User: The target is a transposase IS30-like HTH domain-containing protein from Paracoccaceae.

Target sequence: MNSHSGNVELNTIKVHRTSLTHEEAILVWRLRQRGDKQHIIAAKLGVNPGRVADVLTGKTHKNACQISTR

Starting nanobody, numbered sequentially: QVQLVESGGGLVQAGGSLRLSCAASGATLRPVLMTWFRQAPGKEREFVAAVFIDDGATTYLPSVKGRFTISRDNAKNTVYLQMSSLKPEDTAVYYCGGLWWSTGGGGQVYRYWGQGTQVTVSS

Advisor: Every structure and outcome here is predicted, and none is measured.

User: What does A50V+F52L+G107Q do to the nanobody?

Advisor: Phe52 rests against target Ile26, Leu27, Arg30 and Ile67, while Ala50 grazes Ile26 and Gly107 grazes Lys44. The modelled interaction gets weaker, and no reliable pose emerges. Leucine may underfill the phenylalanine's space, though any of the substitutions could contribute.

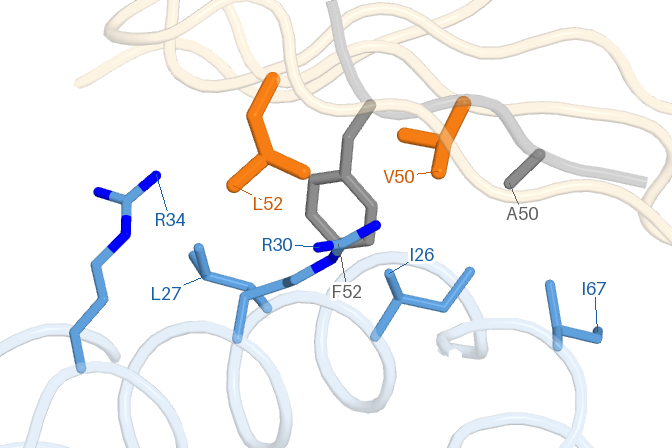
F52L+A50V near target Ile26, Leu27 and Ile67, with old side chains gray, new ones orange and target residues blue. In every panel, a dashed line is a polar contact in that particular model; the text goes by what most predictions agree on, which may be fewer bonds.

User: And D55W+G56K?

Advisor: Asp55 forms a salt bridge with target Arg30; Gly56 brushes Arg70. The calculation strongly disfavors this step and cannot place the binder confidently. Removing an acid and adding a base probably suits these arginines poorly.

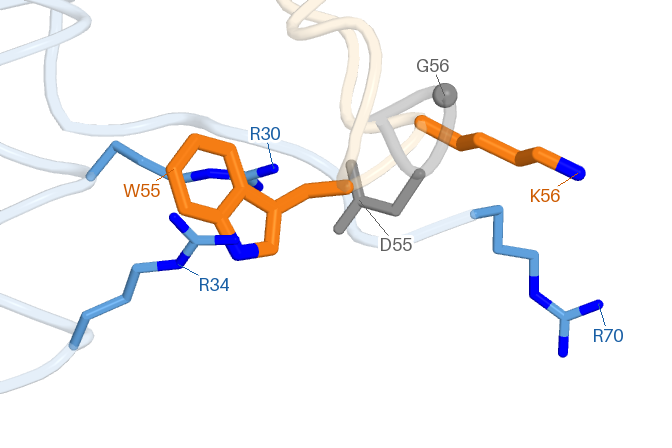
D55W+G56K overlaid on the parent pose, near target Arg30, Arg34 and Arg70.

User: What about F52Q+D55E?

Advisor: Phe52 covers the hydrophobic patch around target Ile26, and Asp55 pairs with Arg30. This is a much poorer predicted binder, with no dependable pose. Glutamate keeps the charge, so losing the ring is the likelier cause.

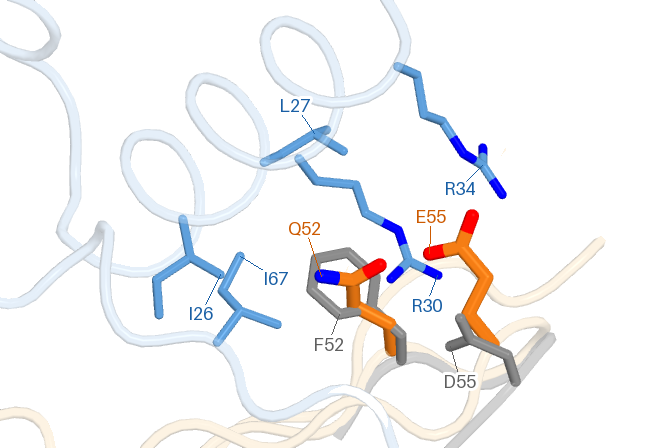
F52Q+D55E on the parent pose, near target Ile26, Leu27 and Arg30.

User: L33W?

Advisor: Leu33 only skims target Glu23 and Ile26. The modelled interaction gets far weaker, leaving the placement uncertain. There may be no room for tryptophan.

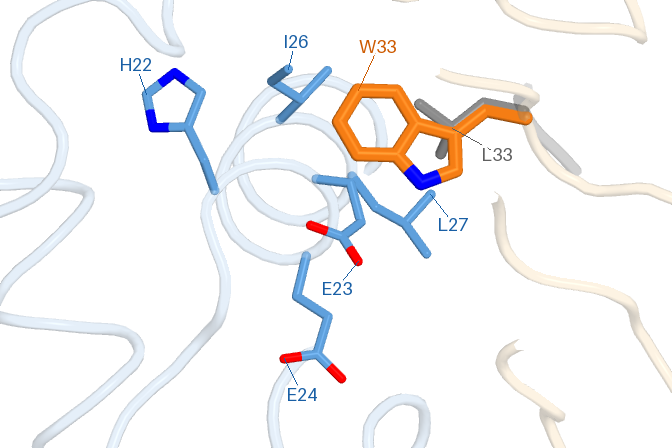
L33W on the parent pose, beside target Glu23 and Ile26.

User: How does R111G fare?

Advisor: Arg111 lies against target Thr21 and Glu24 and forms a salt bridge with Glu23. The substitution is heavily disfavored by the calculation. No convincing complex forms, plausibly because this acidic patch loses its positive partner.

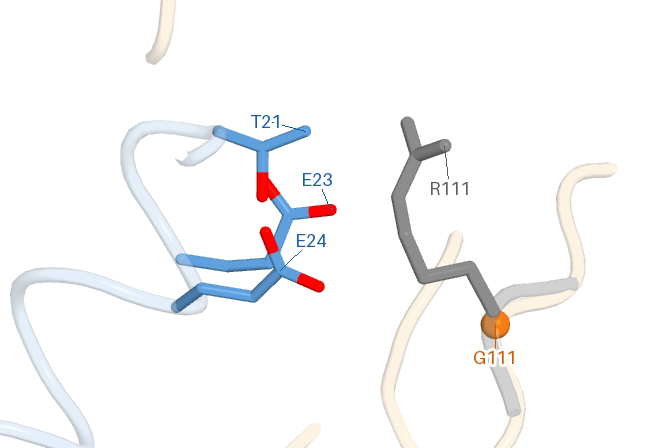
R111G on the parent pose, with target Thr21, Glu23 and Glu24.

User: F52Y+V109R?

Advisor: Phe52 occupies its hydrophobic patch, and Val109 touches target Leu27 and Leu45. The result is a far poorer predicted binder without a settled pose. Either substitution could bury a polar group against nonpolar surface.

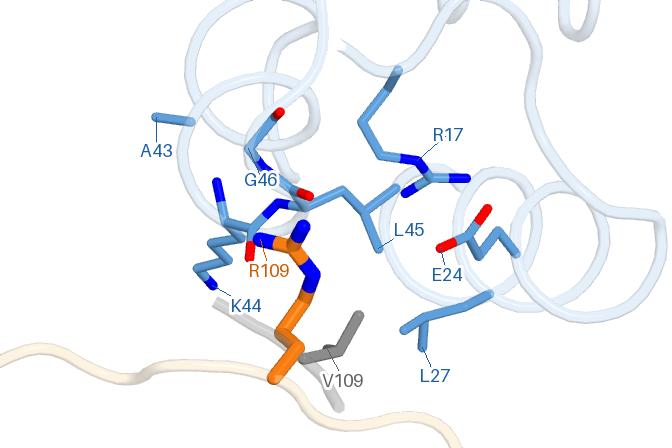
V109R on the parent pose, near target Leu27, Lys44 and Leu45.

User: What happens with T59N?

Advisor: Thr59 contacts target Ile26 and hydrogen-bonds to the Gln66 backbone. The modelled interaction gets stronger, so T59N enters the parent sequence. Asn59 keeps both contacts and adds a hydrogen bond to the backbone of target Asn63. Its amide probably bridges this loop better than a hydroxyl can.

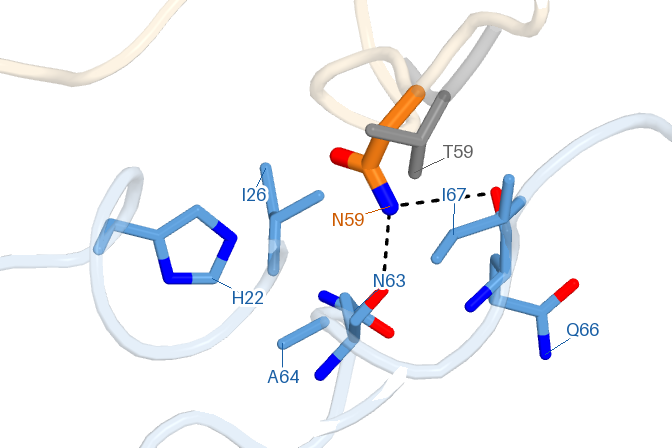
T59N with target Ile26, Asn63 and Gln66.

User: D54W+L99V?

Advisor: Asp54 makes salt bridges with target Arg30 and Arg34; Leu99 touches Glu23, Glu24 and Leu27. The calculation strongly disfavors the pair. Trp54 lies against both arginines without balancing their charge, and the shorter Val99 reaches only Glu23. Both losses may matter.

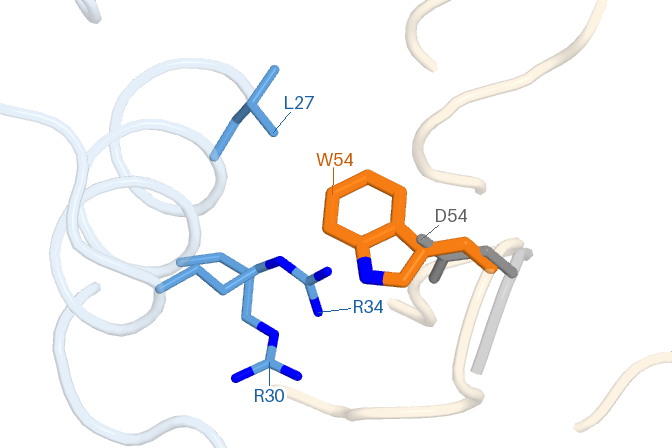
D54W near target Arg30 and Arg34, with the parent overlaid on the new pose.

User: And F52W?

Advisor: Phe52 sits among target Ile26, Leu27, Arg30 and Ile67. Tryptophan makes a much poorer predicted binder, with no trustworthy pose. Being aromatic is apparently not enough, and the larger ring may not fit.

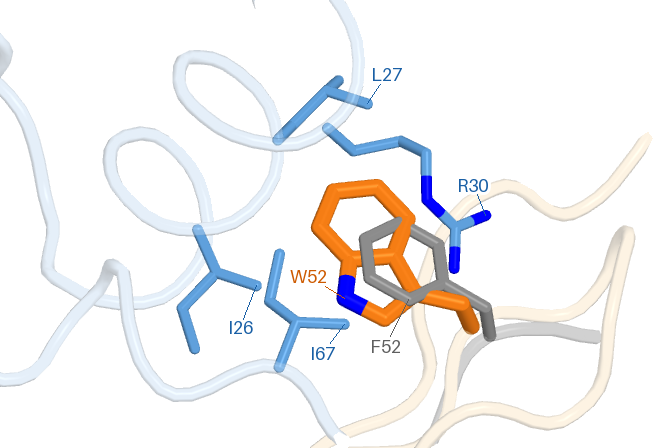
F52W on the parent pose, among target Ile26, Leu27, Arg30 and Ile67.

User: F52W+Q108A?

Advisor: Alongside Phe52, this replaces Gln108, which grazes target Ala43 and Lys44. The modelled interaction again gets much weaker and the pose is unresolved. F52W alone could account for that.

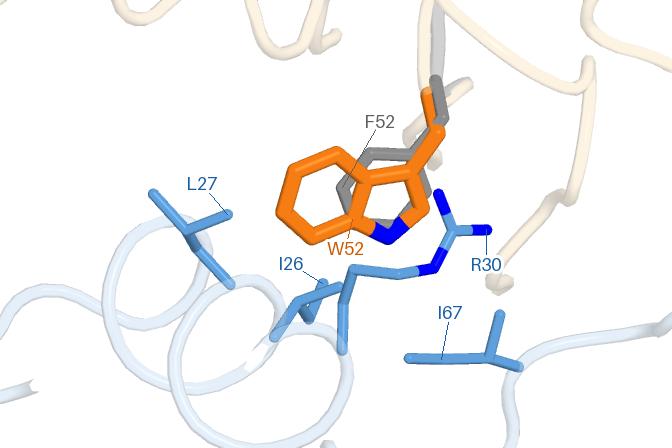
F52W on the parent pose, beside target Ile26 and Ile67.

User: What about L33W+N59M?

Advisor: Leu33 now rests on target Glu23 and Ile26, while Asn59 touches Ile26 and bonds to the Asn63 and Gln66 backbones. This step is strongly disfavored by the calculation, with no reliable placement. Methionine cannot donate those hydrogen bonds, and L33W is already costly alone.

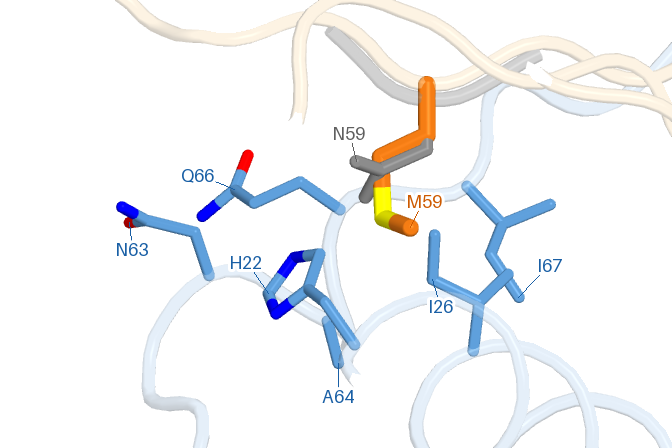
N59M on the parent pose, near target Asn63 and Gln66.

User: T35K?

Advisor: Thr35 sits against target Glu23. Lysine gives a far poorer predicted binder whose pose is uncertain. Despite its complementary charge, it may be too long for this space.

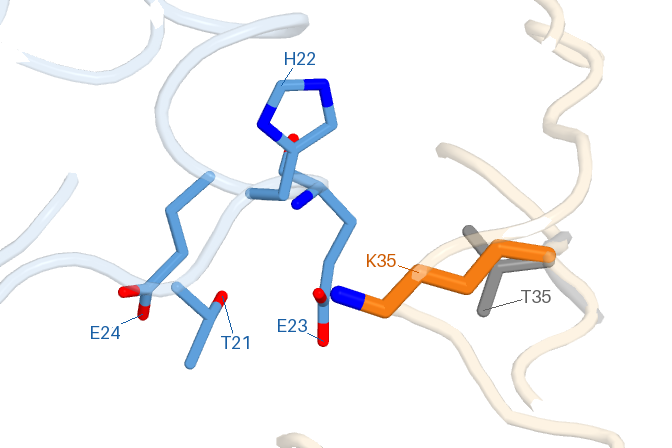
T35K on the parent pose, near target His22 and Glu23.

User: How about V32I+G107P?

Advisor: Val32 contacts target Leu27, and Gly107 brushes Lys44. The calculation favors the pair, and both join the parent sequence. Ile32 keeps Leu27, while Pro107 has no lasting contact. Binder Arg111 gains target Glu9, though Leu33 loses its packing and Leu99 leaves target Leu27. Fuller packing or a stiffer CDR3 loop might explain the gain, but neither is isolated.

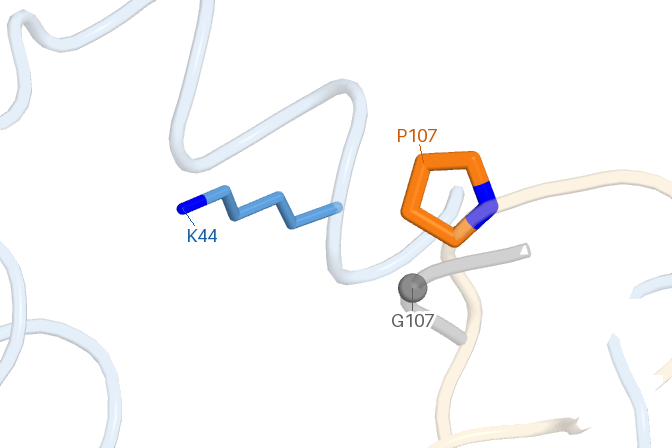
G107P near target Lys44, with the parent overlaid on the new pose.

User: I32Y+D54S?

Advisor: Ile32 touches target Leu27; Asp54 pairs with Arg30 and Arg34. The modelled interaction gets far weaker, and the binder shifts. Tyr32 keeps Leu27 and hydrogen-bonds to Arg34, but Ser54 holds nothing steadily, and contacts with target Val8 and Glu9 disappear. Lost charge pairing and tyrosine's bulk are both plausible causes.

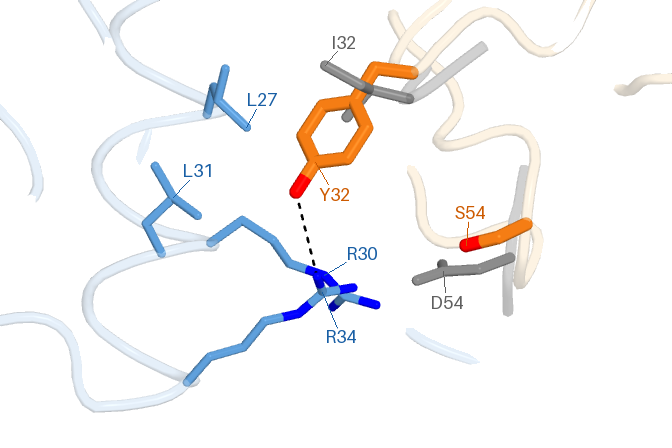
I32Y+D54S with target Leu27, Arg30 and Arg34.

User: L33F+V109I?

Advisor: In this parent, Leu33 skims target Glu23 and Ile26, and Val109 skims Glu24 and Leu27. The variant is a much poorer predicted binder. Phe33 meets Glu23, while Ile109 touches Leu27 and Leu45 and forms a backbone hydrogen bond with target Asn11. However, binder Thr35, Phe52 and Leu99 each lose packing, suggesting that the added bulk disturbs the central fit.

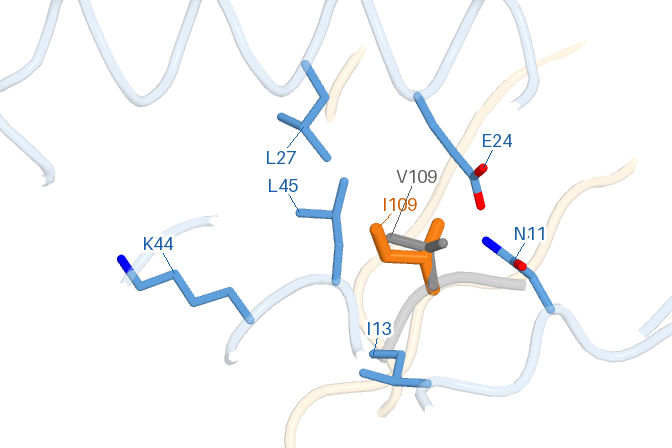
V109I with target Asn11, Leu27 and Leu45.

User: What does G106L+Q108R+V109T do?

Advisor: Gly106 has no stable contact, Gln108 grazes target Asn11 and Lys44, and Val109 grazes Glu24 and Leu27. This is a better predicted binder and becomes the parent sequence. Leu106 reaches target Val15, Arg108 lies along Lys44 and Leu45, and Thr109 hydrogen-bonds to Glu24. Together these seem to outweigh losing Asp54's salt bridge to target Arg30 and some packing against target Glu23 and Leu10.

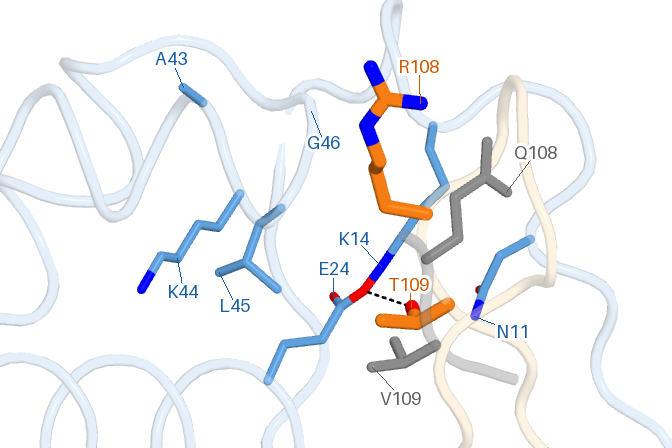
Q108R+V109T with target Glu24, Lys44 and Leu45.

User: R30G+N59T+L106G?

Advisor: The binder's own Arg30 has no persistent contact. Asn59 touches target Ile26 and bonds to the Asn63, Ala64 and Gln66 backbones; Leu106 covers Val15. The calculation disfavors this step. Thr59 keeps Ile26 and adds Ile67 but bonds only to Gln66, and neither glycine engages the target. A looser hold on the target's loops is the likely cost.

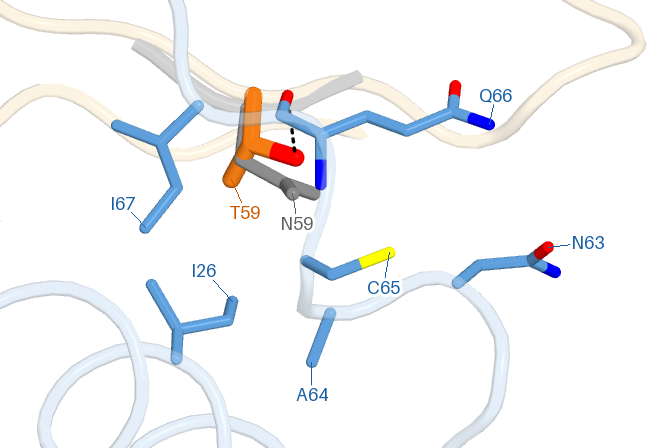
N59T with target Asn63, Ala64, Gln66 and Ile67.

User: N59E+R108S+R111S?

Advisor: Asn59 holds that same backbone stretch, Arg108 contacts target Lys44 and Leu45, and Arg111 touches Thr21 and pairs with Glu23. The modelled interaction gets much weaker. In a shifted pose, Glu59 keeps only Ile26, Ser108 makes a backbone hydrogen bond with Lys44, and Ser111 scarcely reaches Glu23. Binder Phe52 and Thr58 also lose target Ile67 and Ser68, respectively. Removing polar anchors probably unseats the binder.

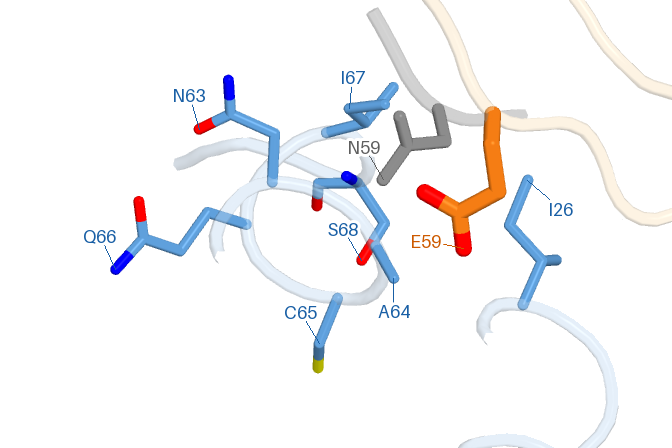
N59E with target Ile26, Asn63 and Gln66.

User: And N59T+T109V+R111Q?

Advisor: Asn59 bonds to the target's loop, Thr109 to its Glu24 and Arg111 to its Glu23. The combination is strongly disfavored by the calculation, and the pose moves. Thr59 touches Ile26 and Ile67 but bonds only to Gln66, Val109 merely rests on Glu24, and Gln111 hydrogen-bonds to Thr21 and Glu23. Binder Leu33, Thr35 and Asp54 regain contacts, apparently too little to offset the lost charge and hydrogen bonds.

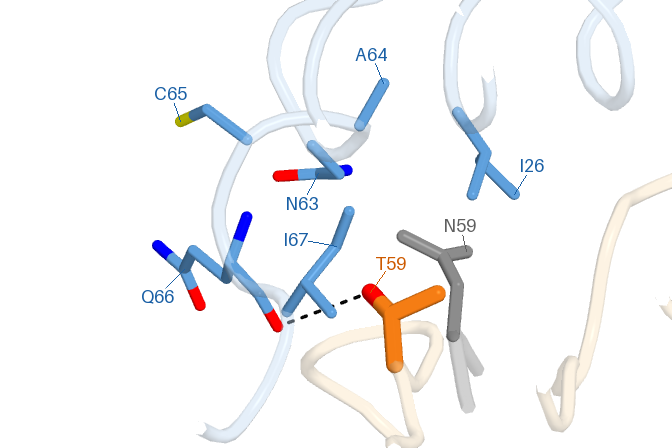
N59T beside target Ile26, Gln66 and Ile67.

User: Which design comes out best overall?

Advisor: The one carrying V32I+T59N+G106L+G107P+Q108R+V109T is a far better predicted binder than the start, with a confidently modelled interface.

Its sequence: QVQLVESGGGLVQAGGSLRLSCAASGATLRPILMTWFRQAPGKEREFVAAVFIDDGATNYLPSVKGRFTISRDNAKNTVYLQMSSLKPEDTAVYYCGGLWWSTGGLPRTYRYWGQGTQVTVSS

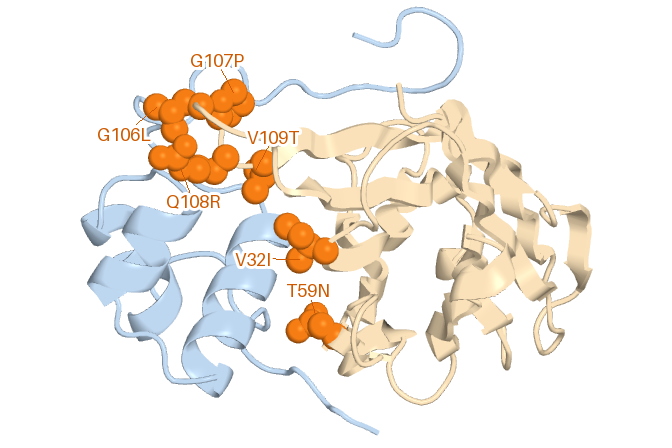
The final complex, with the target pale blue, the binder pale orange and substituted side chains as orange spheres.

User: What does this target want from a binder?

Advisor: The predictions favor a close hydrophobic fit around target Ile26 and Leu27, supplied by binder Ile32, Phe47, Phe52 and Trp101. Every tested variant that replaces Phe52 is disfavored, although only tryptophan is tested alone.

Around that core, they favor complementary charge: binder Arg111 against target Glu23, and aspartates at 54 and 55 near target Arg30 and Arg34. Binder Asn59 offers an amide to the target's loop backbone, the only gain traced to one substitution, while neighboring Thr58 bonds backbone to backbone with target Ser68. In CDR3, Leu106, Pro107, Arg108 and Thr109 are favored in combinations, providing packing and a hydroxyl for target Glu24.

The predictions argue against large aromatics at binder position 33, lysine at 35, tryptophan at 52, and removing the charges at 54, 55 or 111. New contacts at the edge seem to help little when they disturb the central fit.